# Designing a minibinder against a Hydrogenophaga Aha1 domain protein

This site asks a binder to cover exposed helices dotted with charged side chains while also fitting a hydrophobic, largely aromatic pocket beside them. Charges shielded from water need polar partners, whereas the pocket offers mostly nonpolar contact. The target was an Aha1 domain-containing protein from Hydrogenophaga, possibly a single domain of it. All structures and binding outcomes described here were computed, and none was measured.

Target sequence: MTTNNPYGERVSNDTVRIERQLPGTLQDIWAWITENDKREQWMARGTLEQRVGGQVRLEFRHKELTYADDPAPPKYADMAESAQLQGVVTACEPPRLLAHTWGGQGEVRYELSESHGGVRLVITHQRLAGMEDMLSVSAGWHAHLDLLVTRVKGEVRPRYWEHHTRLEAEYARRLAG

Starting design: LPPLRDDDRIYLYLYGPYLIVIIERRDDDDDGDIYYLTYYYDLEDRRLIYRTRYRKESLFFFI

Predicted structure:
């Protein structure tokens, strides 16, 4: 069995890595990352052109990812209504590798491999500017990936903001401590 | 926590061993912008883990 550590780890001064084990085929999980109707169920809707130089334009609507009685903390209320990501695809090797820039500052890499009758997904998010970016990216990926797992398995999804707020505190402990 | 001001709004979250305190504060300068101070406490270790400051115009966060 691969390790079942659900927590992201700082792997360098500017890079966080987090992974999940998922059931299904490489093609199944690739679709959850790249197809709009699947990706919007755990992360964001919009454009992701599957070629190097392709456009990435994604919109996060966190109210659609959680329950009506699970509001965002006040500091995130505006972003929870709508937040946008633009980027450019820097690598695309279906069904195993996707990479794209993350706004103007970072780059994320999704790697899929066959593992223990299912799929190992590894997320590497690099060129982070400092501790607050590390904290944000770690908590964000952890919470969204937990949601992805529930969507792939057909399970009940968690209360997103309650989960995310607890994760921010946990990552503050792990990264600052 | 820092010294509190009369017009601060304070939000408390208790999740597992963590107390999270969010202070919504109006900037004293003329633009009057709202910003947020977040204090993360570990109640088992009885310590402040970390403090952040957030404004709307901050760099993109992933949440």
């Amino acid at each position: 069995m691969t390790t079942n550590n659900p927590y992201g780890e700082r792997v360098s001064n500017d890079t966080v890595r987090i992974e999940r084990q998922l059931p299904g085929t490489l093609q199944d999980i690739w679709a959850w990352i790249t197809e709009n109707d699947k990706r919007e169920q755990w992360m964001a809707r919009g454009t992701l052109e599957q070629r190097v130089g392709g456009q990435v334009r994604l919109e996060f609507r966190h109210k659609e990812l959680t329950y009506a009685d699970d509001p965002a903390p006040p500091k995130y209320a505006d972003m929870a209504e709508s937040a946008q990501l633009q980027g450019v695809v820097t690598a695309c090797e279906p069904p195993r590798l996707l990479a794209h820039t993350w706004g103007g500052q970072g780059e994320v890499r999704y790697e899929l491999s066959e593992s223990h009758g299912g799929v190992r997904l590894v997320i590497t998010h690099q060129r982070l500017a400092g501790m607050e970016d590390m904290l944000s990216v770690s908590a964000g990926w952890h919470a969204h990936l937990d949601l992805l797992v529930t969507r792939v398995k057909g399970e009940v999804r968690p209360r997103y903001w309650e989960h995310h707020t607890r994760l921010e505190a946990e990552y503050a402990r792990r990264l600052a401590g | 926590l820092p010294p509190l001001r009369d017009d601060d709004r304070i939000y408390l979250y208790l999740y597992g061993p963590y107390l999270i305190v969010i202070i919504e504060r109006r900037d004293d300068d003329d633009d009057g912008d709202i910003y947020y101070l977040t204090y993360y406490y570990d109640l088992e270790d009885r310590r402040l883990i970390y403090r952040t400051r957030y404004r709307k115009e901050s760099l993109f966060f992933f949440i």

The 63-residue binder laid four strands against the target's helices and extended its C-terminal loop into the pocket. Each variant was made from the best design so far, called the working design, and compared with it. Mutations always refer to the binder.

## The face of the sheet

Variant 1 combined I20F, I22T and I49L. The binder's I20 had rested on target A169, I22 on target K75, and I49 on target A172 and R173. Predicted binding was much weaker, and no reliable pose emerged. A phenyl ring may have been too bulky against the helix at A169, although the other mutations could have contributed.

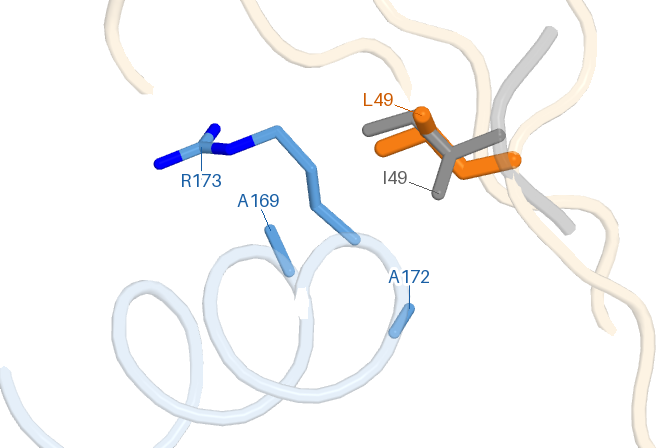
The binder's I49L near target A169, A172 and R173, with the old side chain gray, the new one orange and target residues blue. The close-ups each come from a single predicted structure, whose polar contacts are dashed; the description keeps to bonds found in a majority of the models.

Variant 2 carried T38S and Y40K. Both original residues hydrogen-bonded to target K75, and the tyrosine also bonded to target E168 and lay against A169 and A172. The result was a large predicted loss, with the binder's placement left uncertain. Lysine at position 40 would remove a flat packing surface and put positive charge near target K75, a plausible cause.

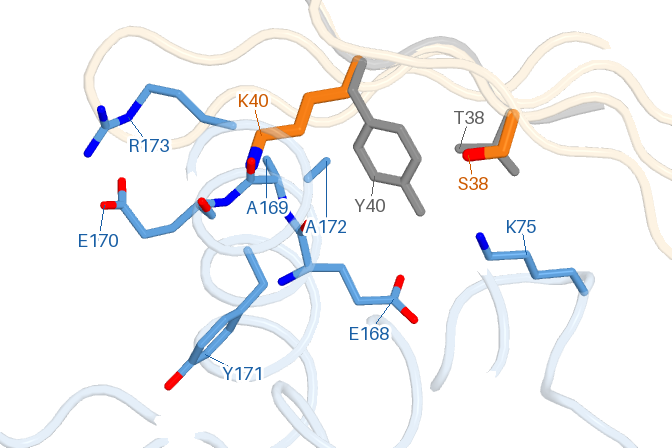
Y40K and T38S, laid onto the earlier design's pose, with target K75 and E168 through R173.

## The C-terminal loop and its neighboring sheet

In variant 3, the mutations were Y11L, R47Q and F62M. The binder's Y11 had touched target P74 and R47 had grazed target R173, while F62 filled the pocket formed by target F60, W102, V137, G140, W141 and H144. Computed binding went down. Leucine and methionine kept their predecessors' partners, and glutamine made no lasting contact. Target R173 gained salt bridges to binder D42 and D45 but lost its hydrogen bond to binder Y18. Flexible methionine may have fitted the pocket less well than a ring, but the contacts did not settle the cause.

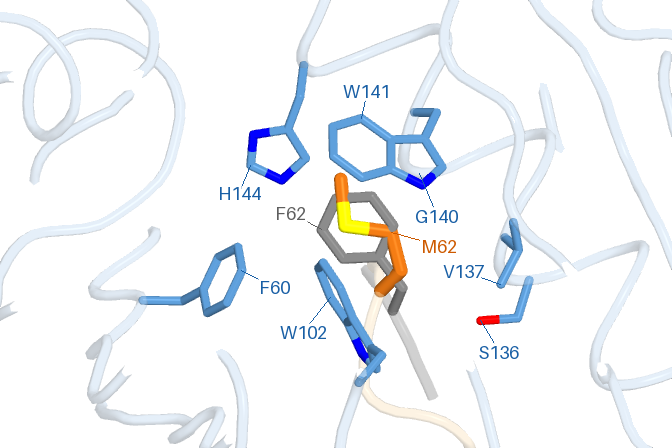
F62M among target F60, W102, V137, G140, W141 and H144.

Variant 4 paired T38E, at a hydrogen-bond partner of target K75, with F60V, at a loop residue lying on target W102. Computed binding fell sharply, and the complex could not be modelled with confidence. Glutamate might seem a natural match for lysine, but its length or its proximity to target E168 may have outweighed the attraction.

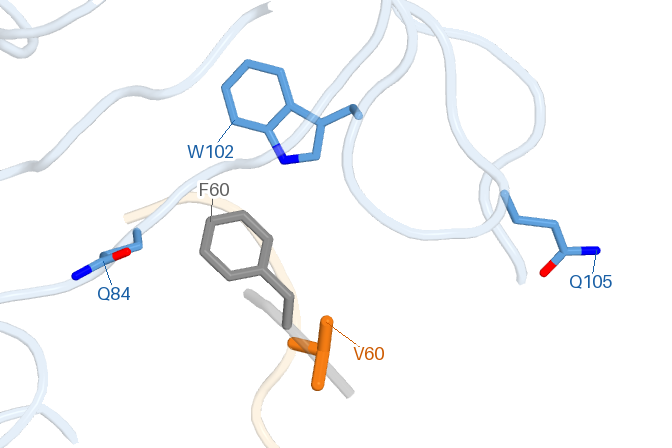
F60V beside target Q84, W102 and Q105.

## The middle strands

I20Q and Y36R made up variant 5. The isoleucine had contacted target A169, and the tyrosine had covered target P74 and K75. Predicted binding was far weaker, without a dependable pose. Arginine could have been repelled by target K75, and glutamine may have been too long for the space over A169.

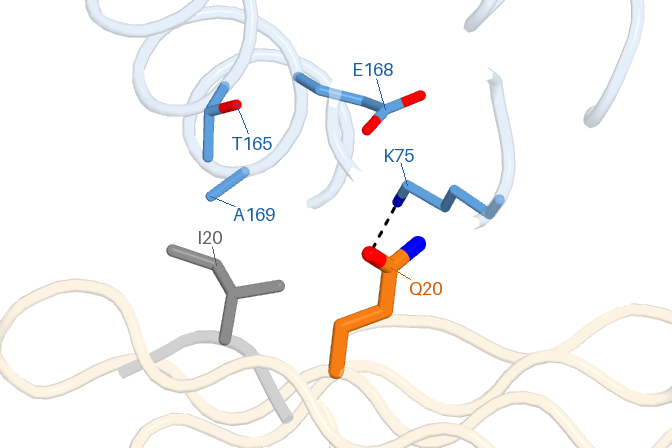
I20Q with target K75, T165, E168 and A169.

Variant 6 introduced Y18N, Y36F and D42I. The binder's Y18 had lain along target A169, E170 and R173, hydrogen-bonding to the latter two. Y36 sat on target P74 and K75, and D42 only brushed target R173. A large predicted loss followed, again with no trustworthy placement. Asparagine probably could not match the reach of Y18, and the missing hydroxyl at position 36 may also have mattered.

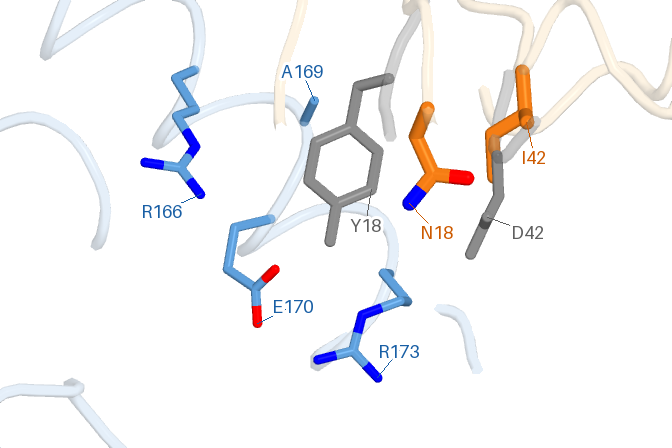
Y18N and D42I, laid onto the earlier design's pose, with target R166, A169, E170 and R173.

Variant 7 joined T38D to R47N, replacing the threonine bonded to target K75 and an arginine at the fringe of target R173. Computed binding dropped steeply and the pose was unresolved. Because binder R47 made so little contact, T38D was the likelier cause. Aspartate favors strands less than threonine does, and its charge would be costly to bury.

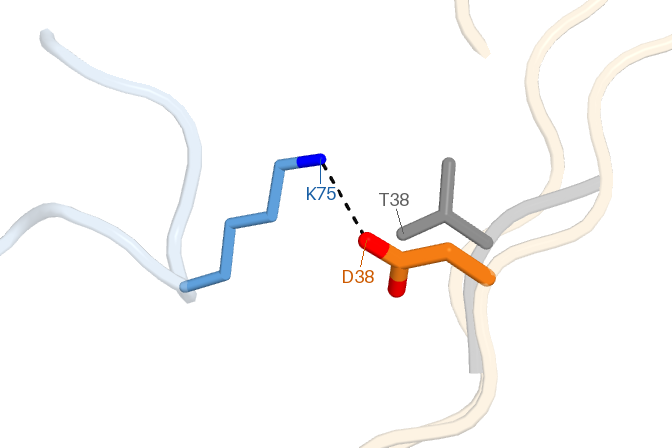
T38D next to target K75.

## Strand 4 and the pocket

Variant 8 comprised R53A, F60W and F62W. The binder's R53 had skimmed target E132, its F60 had leaned on target W102, and its F62 had occupied the pocket. Predicted binding was essentially unchanged, so the starting design remained the working design. All these contacts persisted, and binder W62 also reached target M43. The pocket apparently had room for a larger ring, with no evident benefit.

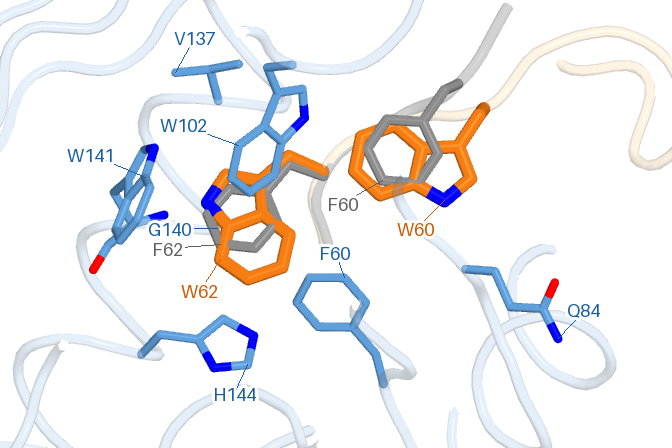
F62W and F60W with target F60, Q84, W102, V137, G140, W141 and H144.

Variant 9 brought together I49L, Y50M and F60Q. The binder's I49 had met target A172 and R173, Y50 had met target M131 and L135, and F60 had met target W102. Predicted binding was stronger, and this became the working design. Leucine kept the same partners, methionine extended its contacts to target A172 and L175, and glutamine left W102, just grazing target G103. Binder R53 gained a backbone hydrogen bond to target E132, and binder Y54 reached target Y76 and M79. Methionine may have fitted between the helices better than tyrosine, letting strand 4 settle, though no mutation was isolated. The result also suggested that I49L alone had not caused the loss in variant 1.

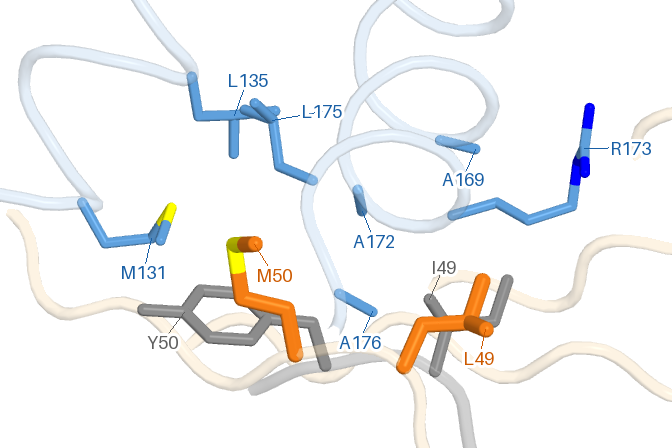
Y50M and I49L with target M131, L135, A169, A172, R173, L175 and A176.

## Around target K75

Y36I and Y40F formed variant 10. The binder's Y36 had covered target P74 and K75, while Y40 bonded to target K75 and E168 and contacted L135, A169 and A172. The predicted loss was large, and no convincing pose remained. Phenylalanine lacks the hydroxyl that linked the two charged residues, which could leave them covered without a partner. Losing the ring at position 36 was an equally open explanation.

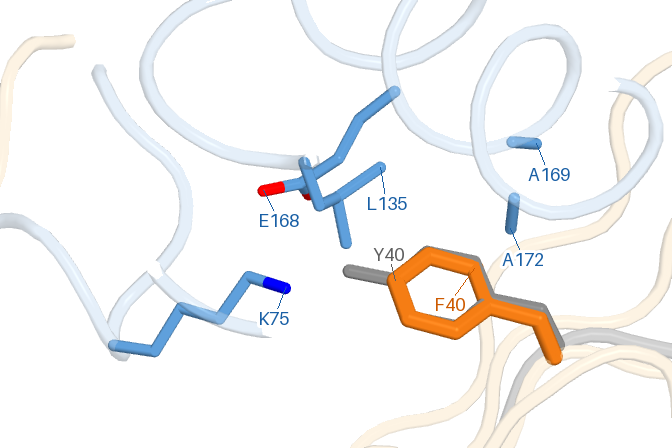
Y40F with target K75, L135, E168, A169 and A172.

Variant 11 contained I22V, T38V and Y54W. All the original residues met target K75, the threonine through a hydrogen bond, and the tyrosine also touched target Y76 and M79. Computed binding went down. Binder V22 hardly reached the lysine, V38 touched it without bonding, and Y40 lost its bond to it too. Tryptophan kept the tyrosine's partners. New loop contacts, including a hydrogen bond from binder S58 to target D133, did not compensate. The likely cost was depriving target K75 of its polar partners.

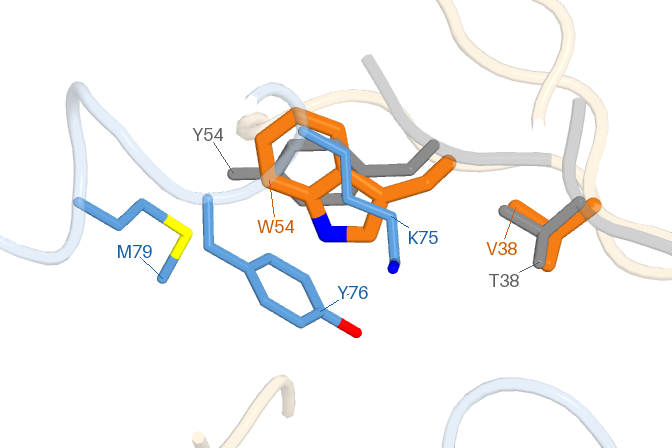
Y54W and T38V with target K75, Y76 and M79.

Variant 12 coupled Y36E, over target P74 and K75, with I63F. The terminal isoleucine had nestled among target Y76, M79, W161 and H164, its backbone bonding to target H62 and Y160. Predicted binding was much weaker, with no settled pose. Phenylalanine may have overfilled that recess, but every variant that replaced binder Y36 had fared this badly, so the two effects could not be separated.

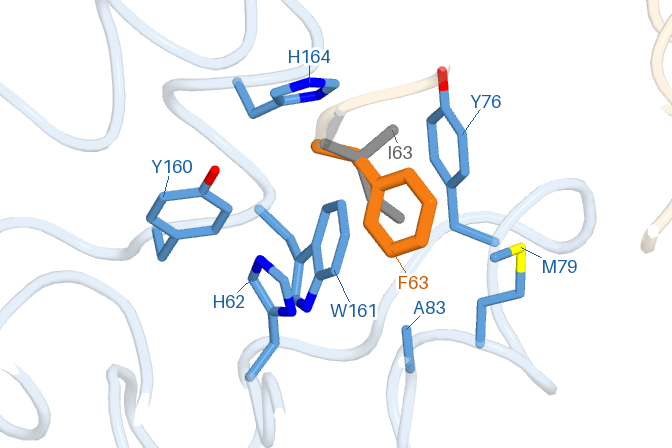
I63F with target H62, Y76, M79, Y160, W161 and H164.

## The first hairpin and the loops

Variant 13 made the mutations G16E and I20T. The loop glycine had no regular contact with the target, and the isoleucine rested on target A169. The outcome was a predicted gain, and both mutations entered the working design. Glutamate made no lasting contact, threonine only brushed A169, and binder F61 lost a contact with target E132. These changes did not explain the gain. A small, strand-favoring residue may suit position 20, which would fit the losses with phenylalanine and glutamine, but G16E could instead have acted through loop shape or charge.

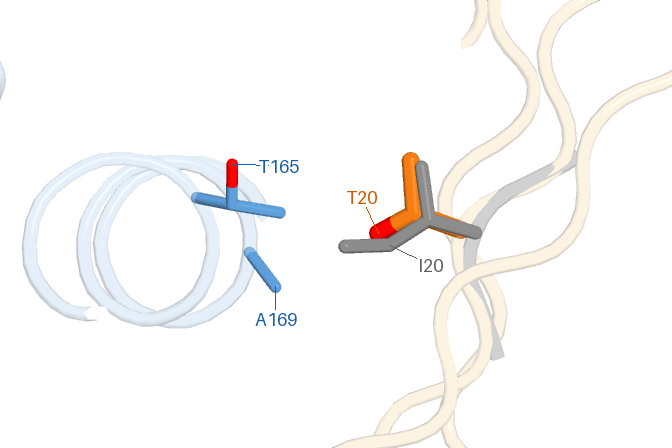
I20T beside target T165 and A169.

Variant 14 carried D30N, F61Y and F62Y. The binder's D30 had no steady partner, F61 lay on target Y76 and S136, and F62 filled the pocket. Computed binding stayed about level, and the mutations were not kept. The loop nevertheless rearranged: binder Y62 withdrew to target D133, S136 and V137, while Y61 moved onto target Q84, W102 and G103, with a backbone hydrogen bond to W102. Position 30 stayed uninvolved. The pocket may have disfavored a hydroxyl, with the neighboring ring making up the difference.

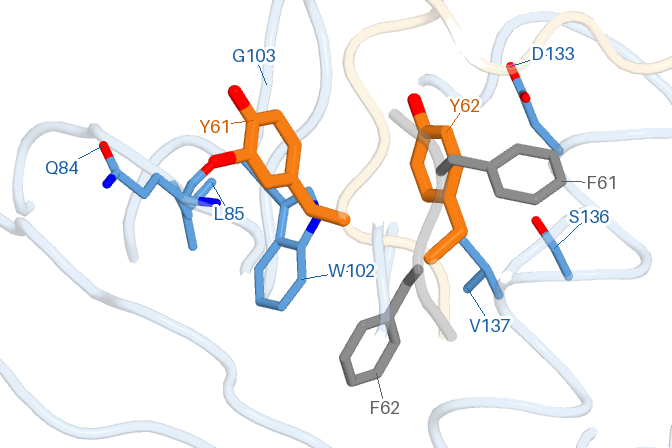
F62Y and F61Y with target Q84, W102, G103, D133, S136 and V137.

Y11R, Y15M and E24T were tested in variant 15. The binder's Y11 had touched target P74, E24 had grazed it, and Y15 had spanned target E162, T165 and R166. There was no appreciable predicted gain or loss, and the working design stood. The contacts with P74 persisted, and methionine gave up E162 but made a backbone hydrogen bond with R166. These edge positions seemed not to require aromatic rings.

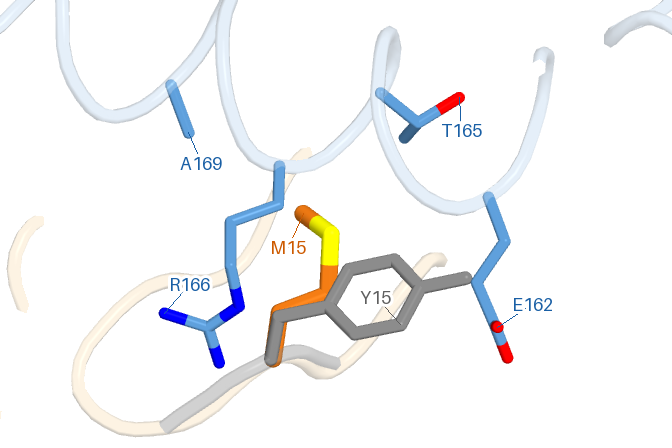
Y15M with target E162, T165, R166 and A169.

Variant 16 combined T52I, L59I and F62G. The binder's T52 had contacted target E132, L59 had skimmed target G103 and G104, and F62 had sat in the pocket. Predicted binding was weaker. Binder I52 added target M131 and I59 drifted toward target K75 and M79, but glycine made only glancing contacts, and the backbone bond from binder R53 to target E132 disappeared. Emptying the pocket and loosening the loop was the most plausible cause.

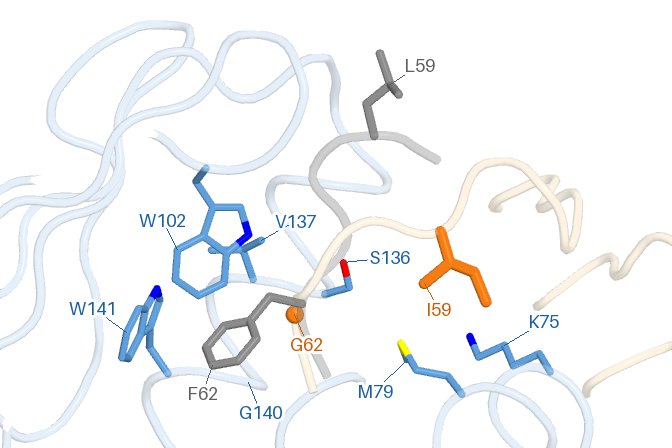
F62G and L59I with target K75, M79, W102, S136, V137, G140 and W141.

## The resulting complex

The best design was variant 13, which differed from the start by G16E, I20T, I49L, Y50M and F60Q. Its predicted binding was far stronger than the starting design's, and its interface was modelled with confidence. In that model, binder Q60 hydrogen-bonded to the backbone of target G106 and R127, and binder Y36 to the backbone of target P74.

Final design: LPPLRDDDRIYLYLYEPYLTVIIERRDDDDDGDIYYLTYYYDLEDRRLLMRTRYRKESLQFFI

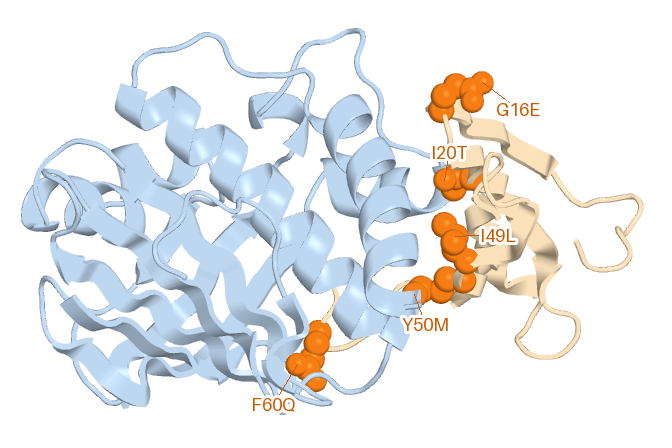
The whole final complex, with the target pale blue, the binder pale orange and the side chains that differ from the start as orange spheres.

## What this target wants from a binder

The predictions favored hydroxyl-bearing residues around target K75: binder Y36 over P74, T38 bonding to the lysine, and Y40 linking it to E168. Every variant that altered one of these lost predicted binding, although each also carried other mutations. Charged replacements and removal of the hydroxyls are best avoided there.

Along the helices, the models favored binder Y18 against target E170 and R173, a small threonine at position 20 over target A169, and leucine and methionine at positions 49 and 50 against target M131, L135 and A172. Long or bulky residues at position 20 accompanied large predicted losses.

In the loop, the predictions supported phenylalanine or tryptophan at binder position 62 for the pocket, over methionine or glycine, and retaining I63 with its backbone hydrogen bonds. Position 60 could be polar, and edge positions 11 and 15 appeared to leave room for variation.